Scientist: The target is a dienelactone hydrolase domain-containing protein from Pseudomonadota: MVQRIMTCLAKVTKLAVAITLLSAAVTVQAGTAAGEIIPLYPKGVVAALGVPETRDVLRETGETMIFNVSDPTLELFRPEPARATGTAVIIAPGGGFVGLGYEAGGTAVARQLAQRGVTAIVLKYRTIRSPDDAMHMPEIHMKEMEVIMARAKSGLPEEVPVFAGEKHAVEDGARAMAIVRERAADWGIDLKRIGFLGFSSGAFLAADLAIGNRVSRPDFVGLIYGGLRTPVPADASPAFIAGAADDAFTPNDPVQLYTAWRKAGAPAELHMYERGGHGFDLKPKGTTSDHWFEAFLWWMQSRGLIATVKD

The starting design is a 73-residue minibinder: MARILDSKIDGNKITLLAEDEDGNRYIVKVYFPYPNLSSPFERFAAGFYFREVKDGVIKKPFDVVDIELERLE

Structure prediction before any mutation:
């Protein structure tokens, strides 16, 4: 028995080392487990951008930004069947409706949620066309960011103006809700436990759904460094809201979102960190915002969406 | 308007290679108030301001501690 275990471990170790050494060119892919990919629409339904979708992988971190999305998709991350809760969370990455921080605000979060028995689904939603340079920031988005930063100082207008890319992204979010509801039985999902977690631009998207058409309204939302959208109805999705006071773009919006939800009589929880900036994720920054995901999990647990965890 | 040719992250710093309309190139180092940059969005947002590089003048982003600019010769 001991010799079989030692021989088995040695074979696994050699294979793991050999795969790592032989697949250096695909190390980035080996670090990200791909789930099942489902297109949101049949081919030809969505207008082309005139440029191919591009993927920019940062050499230092392996982080992925996706640009020029015209064929939106869902990527499914299933929990172990024995741990499955019947809860689903659709995850919308940030990136200003221009790019998608697909790993940091998508697949990394999906894997953590799947470990907690959540069916996690990463939404690759449509973006506007970007330039070919390394930063991929189009002129119209530069103007949007100038308005947002001026507003962060002045407090006006009350809402961040609707982004050029927001309408199509919201349509894709609504389509994602419909697909998940249609596939709920096949995927082991409870039709009353489908949440939507968004980061930055994805949080604007999630807020739009939470206050919008009842057919597409998520059962709960996470709004992470997002922005105010109104009017908030009394039956808005229950919301977990997080942000940082030193956010250059939407420093006051988490408080405004919480206030608007509570004024409407809808459930909300607010975590307002002193520091963290715009864009904190699962990687530690050395700020108290490093605890936001733990707080989100506690909130989900308190709502009966995931099992109680000791610690 | 300046064009960003390349970027990389090291701890709390993003380093950009930028080129202005006359073909002059710059190394731009942007320092953030956090121990570690954790999001590609921070570099995406920082690139917004460095498209305004002209004659060695840049606008300081709201969240940055310091900016160093070196013209390459």
């Amino acid at each position: 028995m001991v010799q079989r275990i030692m021989t088995c471990l040695a074979k696994v170790t050699k294979l793991a080392v050999a795969i790592t050494l032989l697949s250096a060119a695909v190390t980035v892919q080996a670090g990200t487990a791909a789930g099942e990919i489902i297109p949101l629409y049949p081919k030809g339904v969505v207008a082309a951008l005139g440029v191919p979708e591009t993927r920019d992988v940062l050499r230092e971190t392996g982080e992925t930004m996706i640009f020029n999305v015209s064929d939106p998709t869902l990527e499914l991350f299933r929990p172990e069947p024995a741990r499955a809760t019947g809860t689903a969370v659709i995850i919308a990455p940030g990136g200003g409706f221009v790019g998608l921080g697909y790993e940091a605000g998508g697949t990394a979060v999906a894997r953590q949620l799947a470990q907690r028995g959540v069916t996690a689904i990463v939404l690759k939603y449509r973006t506007i066309r970007s330039p070919d340079d390394a930063m991929h920031m189009p002129e119209i988005h530069m103007k949007e960011m100038e308005v947002i930063m001026a507003r962060a100082k002045s407090g006006l207008p009350e809402e961040v103006p609707v982004f050029a890319g927001e309408k199509h992204a919201v349509e894709d979010g609504a389509r994602a809700m419909a697909i998940v509801r249609e596939r709920a039985a096949d995927w082991g999902i409870d039709l009353k436990r489908i949440g939507f977690l968004g980061f930055s631009s994805g949080a604007f998207l999630a807020a739009d759904l939470a206050i919008g058409n009842r057919v597409s309204r998520p059962d709960f939302v996470g709004l992470i460094y997002g922005g105010l959208r109104t009017p908030v109805p009394a039956d808005a999705s229950p919301a977990f809201i997080a942000g940082a006071a030193d956010d250059a773009f939407t420093p006051n919006d988490p408080v405004q979102l919480y206030t608007a939800w509570r004024k409407a009589g809808a459930p909300a929880e607010l975590h307002m960190y002193e520091r963290g900036g715009h864009g904190f994720d699962l990687k530690p920054k050395g700020t108290t915002s490093d605890h936001w995901f733990e707080a989100f999990l506690w909130w989900m647990q308190s709502r009966g969406l995931i099992a109680t965890v000791k610690d | 308007m300046a064009r960003i040719l390349d970027s990389k992250i090291d701890g709390n710093k993003i380093t950009l290679l930028a080129e202005d309309e006359d073909g002059n190139r710059y190394i731009v180092k942007v320092y953030f108030p956090y121990p570690n940059l954790s999001s590609p969005f921070e570099r995406f947002a920082a690139g917004f301001y460095f498209r305004e590089v002209k004659d060695g003048v840049i606008k300081k982003p709201f969240d940055v501690v310091d900016i160093e600019l070196e013209r390459l010769e």

What is the site like?

Colleague: It includes a target helix bearing Met142, Met145, Glu146, Met149 and Lys153, strands carrying Leu58 and Met65, and loops around Phe249, His278 and Lys285. All structures and binding changes here are computed, not measured in the lab.

Scientist: If the binder carries Ser7 to Ile, Pro33 to Trp and Arg51 to Trp, does binding get stronger?

Colleague: No, it is predicted to weaken. These positions lie in the first strand, a loop and the helix, respectively. Neither this design nor the start has a reliable placement on the target, so contacts cannot explain the difference.

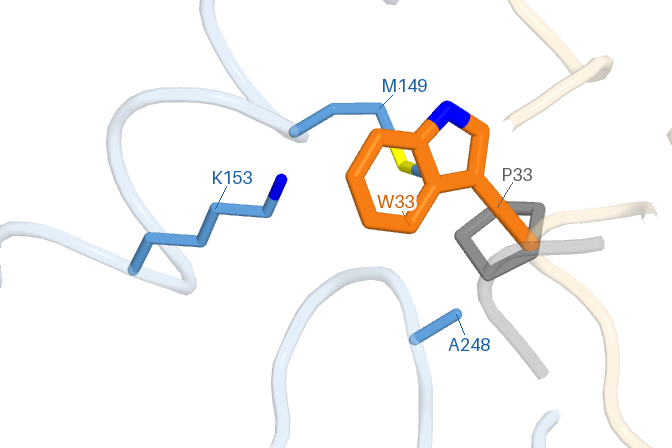
Pro33 to Trp near target Met149, Lys153 and Ala248, with the old binder overlaid on the new pose, the old side chain gray, the new orange and target residues blue. Here and below, any dashes link polar atoms that lie close in one sampled model; some don't hold up in repeat predictions, and the text doesn't count them.

Scientist: Does binding survive Phe41 to Thr intact?

Colleague: No, predicted binding weakens. The helix trades an aromatic ring for a small polar group, but the pose is still too uncertain to interpret. The start remains the running best.

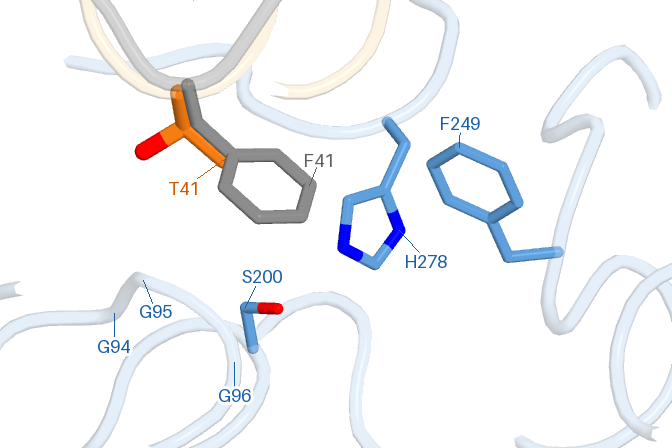
Phe41 to Thr, with target Gly94, Gly95, Ser200, Phe249 and His278.

Scientist: Are Pro40 to Phe and Asp63 to Asn a gain or a loss?

Colleague: A predicted gain, and a definite pose emerges. In the binder's helix, Phe40 nestles against target Leu58, Met65, Phe67 and Met137, while its backbone hydrogen-bonds to target Glu63. The binder's loop residue Asn63 bonds to the backbone of target Asp246. The ring plausibly fills a hydrophobic patch, and the neutral amide may avoid repulsion from an acidic loop, though neither effect is isolated. Both substitutions carry forward.

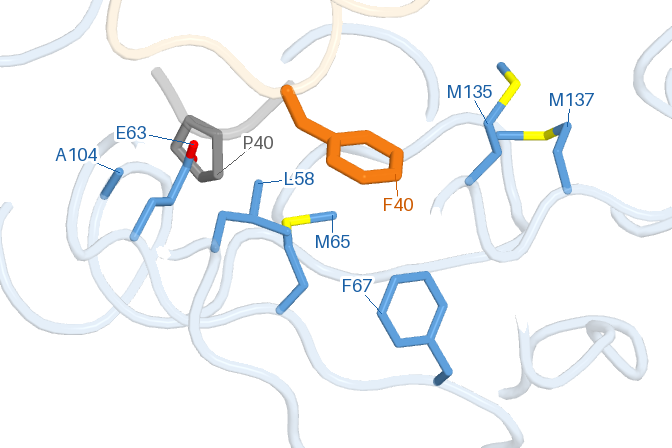
Pro40 to Phe, with target Leu58, Glu63, Met65, Phe67 and Met137.

Scientist: After Ser7 to Tyr, Tyr34 to Asn, Ser38 to His and Arg51 to Asn, does the binder attach better?

Colleague: No, it is predicted to attach less well. Binder position 34 gives up its packing against target Gly276, Gly277, Lys285 and Thr287, and position 51 loses its salt bridge to target Glu146. The new Tyr7 only grazes the target, and His38 rests on target Lys285 where serine meets Lys283. Hydrogen bonds from binder Phe40 and Asn63 also disappear, so several losses may contribute.

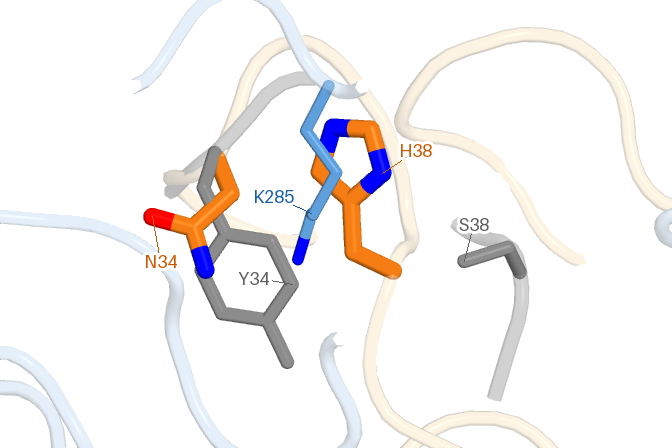
Tyr34 to Asn and Ser38 to His near target Lys285, with the old binder overlaid on the new pose.

Scientist: What happens to binding with Lys59 to Arg?

Colleague: Predicted binding decreases sharply, and the pose becomes uncertain. This loop lysine has no steady target contact and the charge is conserved, so the contacts offer no explanation.

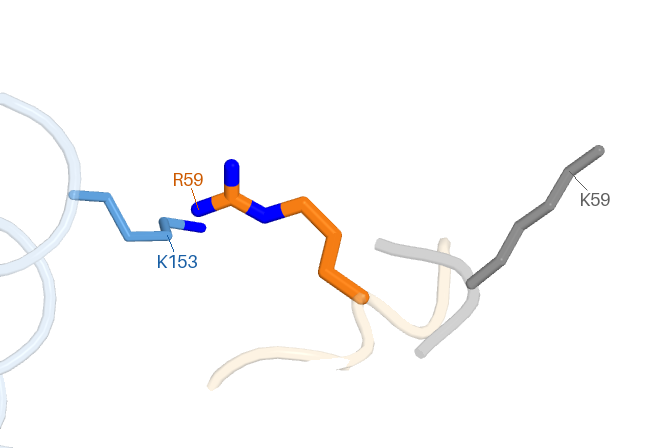
Lys59 to Arg near target Lys153, with the variant overlaid on the earlier pose.

Scientist: In what direction, if any, does Ser39 to Asp move binding?

Colleague: Steeply downward in the prediction, leaving no dependable pose. The serine, just before the binder's helix, brushes target Glu63, His278, Gly279 and Lys285. A carboxylate may be unwelcome so near that glutamate.

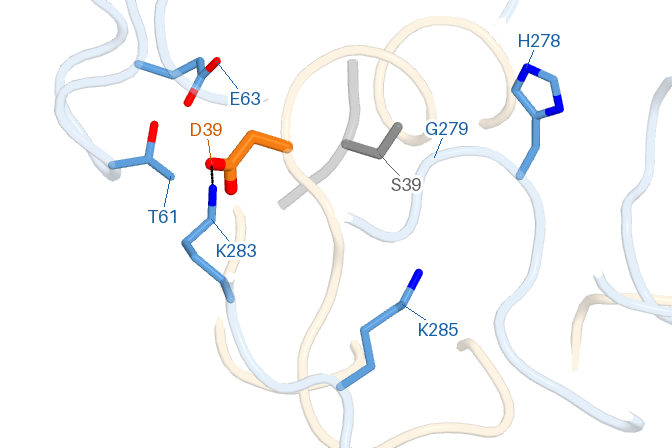
Ser39 to Asp, with target Glu63, His278, Gly279 and Lys285.

Scientist: With Phe40 to Pro and Tyr49 to Asp, does binding get stronger?

Colleague: No, it is predicted to weaken greatly, with no settled placement. The helix loses both the ring lying on the target's Leu58 patch and the one against target Met149 and Ala248. Lost hydrophobic packing is a likely cause.

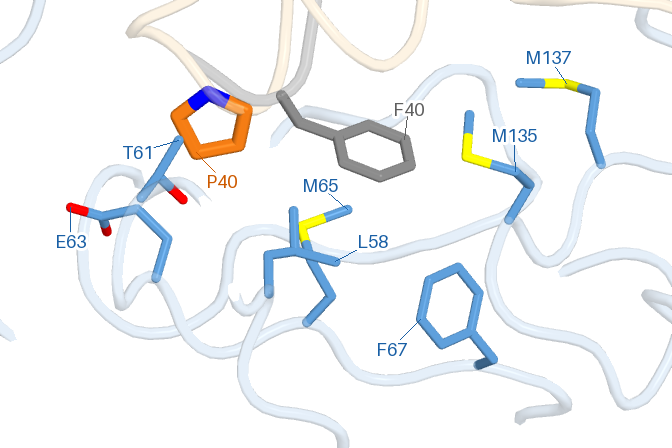
Phe40 to Pro, with target Leu58, Met65, Phe67 and Met137.

Scientist: Does binding survive Lys8 to Arg, Phe48 to Trp and Phe62 to Asn intact?

Colleague: Yes, and it is predicted to improve. At binder helix position 48, phenylalanine touches target Glu146 and Met149, whereas tryptophan also reaches Met142 and Met145. Flexible methionines mould well around broad rings, which may explain the gain, though the substitution is not isolated. Binder Phe44 also picks up target Met142. In the binder's first strand, position 8 still skims target Glu60, while loop position 62 loses its faint contacts. All three join the running best.

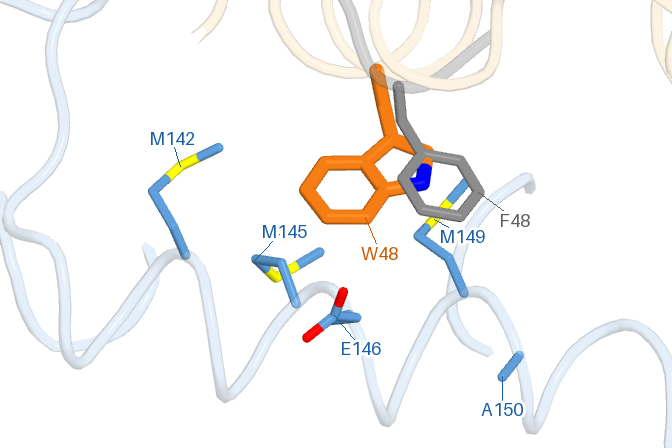
Phe48 to Trp, with target Met142, Met145, Glu146 and Met149.

Scientist: Are Asn36 to Gln, Phe41 to His, Phe44 to Leu and Trp48 to Glu a gain or a loss?

Colleague: A large predicted loss, without a trustworthy pose. In the running best, Phe41 sits against target Gly94, Gly95, Ser200, Phe249, His278 and Gly279, while binder Phe44 and Trp48 cover the methionines. Smaller or more polar replacements probably undo this packing. Lengthening binder Asn36 might also disturb its backbone hydrogen bond with target Lys285.

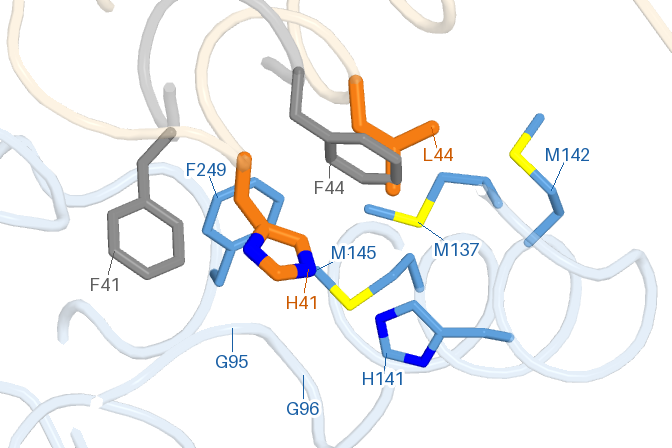
Phe41 to His and Phe44 to Leu, with target Gly95, Met137, Met142, Met145 and Phe249.

Scientist: After Pro33 to Val, Tyr34 to Phe, Phe41 to Leu and Phe44 to Tyr, does the binder attach better?

Colleague: No, far less well by prediction, and its placement is unclear. Leucine lacks the flat face that binder Phe41 offers the target's glycines, and Tyr44 brings a hydroxyl to a position surrounded by target methionines and Phe249. Either could hurt, as could the two loop substitutions.

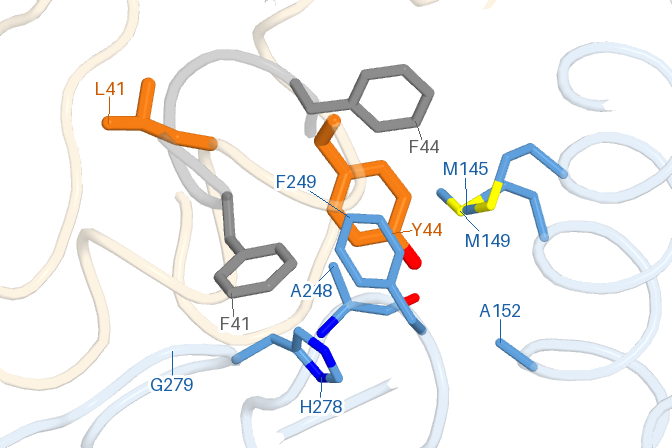
Phe41 to Leu and Phe44 to Tyr near target Met145, Met149, Phe249 and His278, with the variant overlaid on the earlier pose.

Scientist: What happens with Pro33 to Asp and Ser38 to Asn?

Colleague: Predicted binding increases. Asp33 forms a salt bridge with target Arg275, which proline hardly reaches. Binder Asn38 adds hydrogen bonds with target Lys283 to serine's simple packing, and touches target Lys285. These polar loop contacts may outweigh a salt bridge lost between binder Arg43 and target Glu60. Both substitutions are kept.

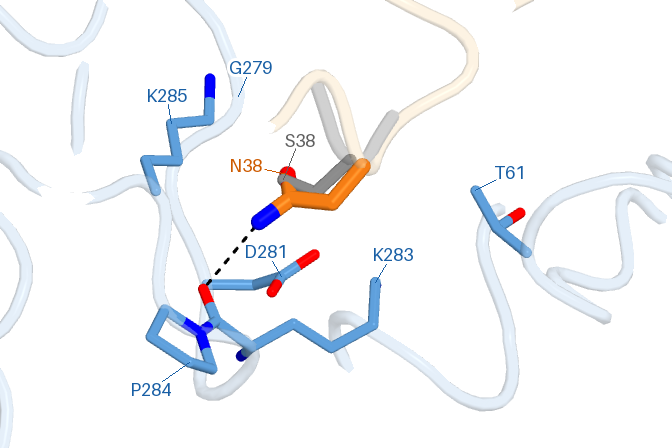
Ser38 to Asn, with target Lys283, Pro284 and Lys285.

Scientist: Which way, if any, do Asn24 to Arg, Leu37 to Ala, Lys59 to Arg and Val64 to Ile move binding?

Colleague: Upward, as modelled, and all four carry forward. Binder Arg59 now lies against target Lys153, while the other three make no steady contact. The pose shifts: binder Asp6 pairs with the target's own Arg59, and binder Asn36 bonds to the backbone of target Pro284. Binder Asp33, however, loses its salt bridge and approaches the like-charged target Asp246. Since Lys59 to Arg alone fares so badly earlier, its effect seems to depend on the surrounding sequence and pose.

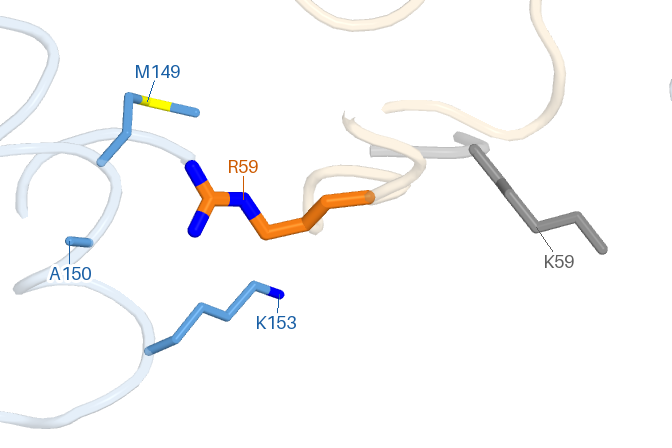
Lys59 to Arg near target Met149, Ala150 and Lys153, with the old binder overlaid on the new pose.

Scientist: If the binder carries Asn36 to Ser, Arg43 to Ser and Glu52 to Asp, does binding get stronger?

Colleague: No, it is predicted to become much weaker, with no clear pose. Binder Asn36 hydrogen-bonds to the backbone of target Pro284 and Lys285, and the helix's Arg43 pairs with target Asp56 while leaning on Leu58. Short, neutral serines probably cannot replace them. Binder Glu52 has no steady contact to lose.

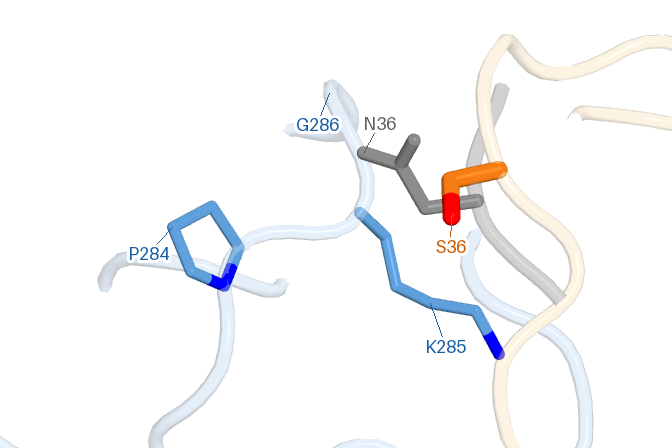
Asn36 to Ser, with target Pro284, Lys285 and Gly286.

Scientist: Does binding survive Leu69 to Ile intact?

Colleague: Yes, and the prediction improves, making this the running best. Neither side chain at this fourth-strand position steadily touches the target, so contacts do not explain the gain.

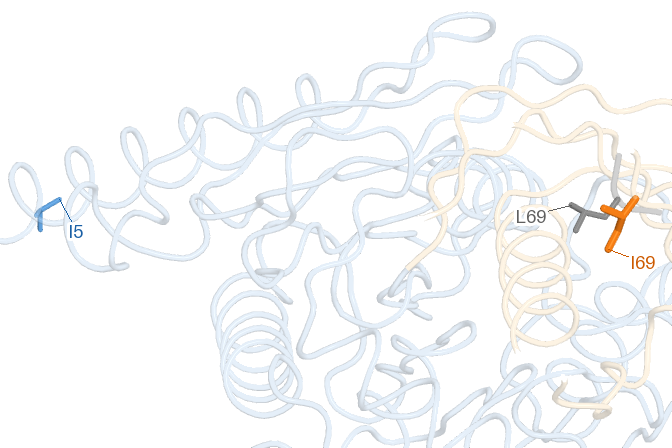
Leu69 to Ile, with target Ile5.

Scientist: Are Arg59 to Lys and Asn62 to Asp a gain or a loss?

Colleague: A predicted loss. By now binder Arg59 rests on target Ala150 and Lys153, and binder Asn62 hydrogen-bonds to target Lys153 and the backbone of Asp247. Neither replacement holds a steady contact, the pose shifts, and binder Lys60 and Pro61 lose contacts too. Repulsion from target Asp246 and Asp247 may contribute.

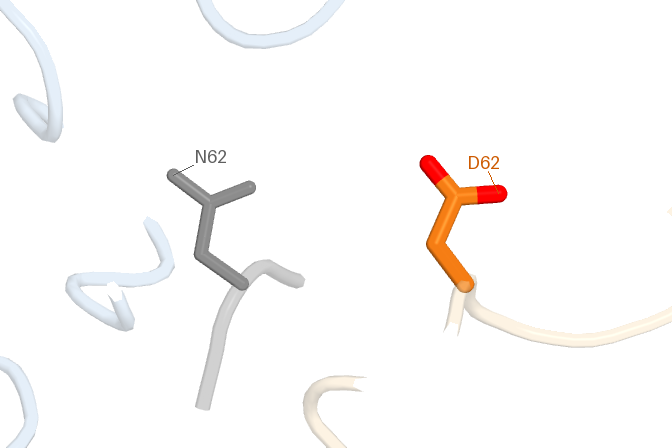
Asn62 to Asp, with the old binder overlaid on the new pose and no target residue near enough to draw.

Scientist: Which design is best overall?

Colleague: The one that adds Leu69 to Ile, with a confidently modelled interface and far better predicted binding than the start: MARILDSRIDGNKITLLAEDEDGRRYIVKVYFDYPNANSFFERFAAGWYFREVKDGVIRKPNNIVDIEIERLE

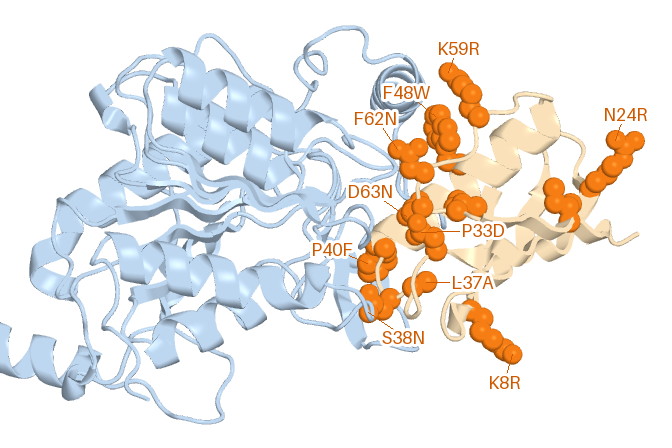
The final complex, with the target pale blue, the binder pale orange and side chains that differ from the start as orange spheres.

Scientist: What does this target want from a binder?

Colleague: The predictions favor an aromatic helix face: Phe40 on target Leu58 and Met65, Phe41 against the target's glycines and Phe249, and Phe44 and Trp48 on its methionines. Around that core, they favor Arg43 and Arg51 opposite target Asp56 and Glu146, and Tyr34, Asn36 and Asn38 along the target's Lys285 loop. Neutral amides at binder positions 62 and 63 suit the acidic loop around target Asp246, while binder Arg59 appears acceptable only in some settings.

They disfavor aspartate at 39, and designs that shrink the helix's aromatics, make them more polar or put an acid at 62. Most of these substitutions come in groups, so the overall pattern is better supported than any single residue's contribution.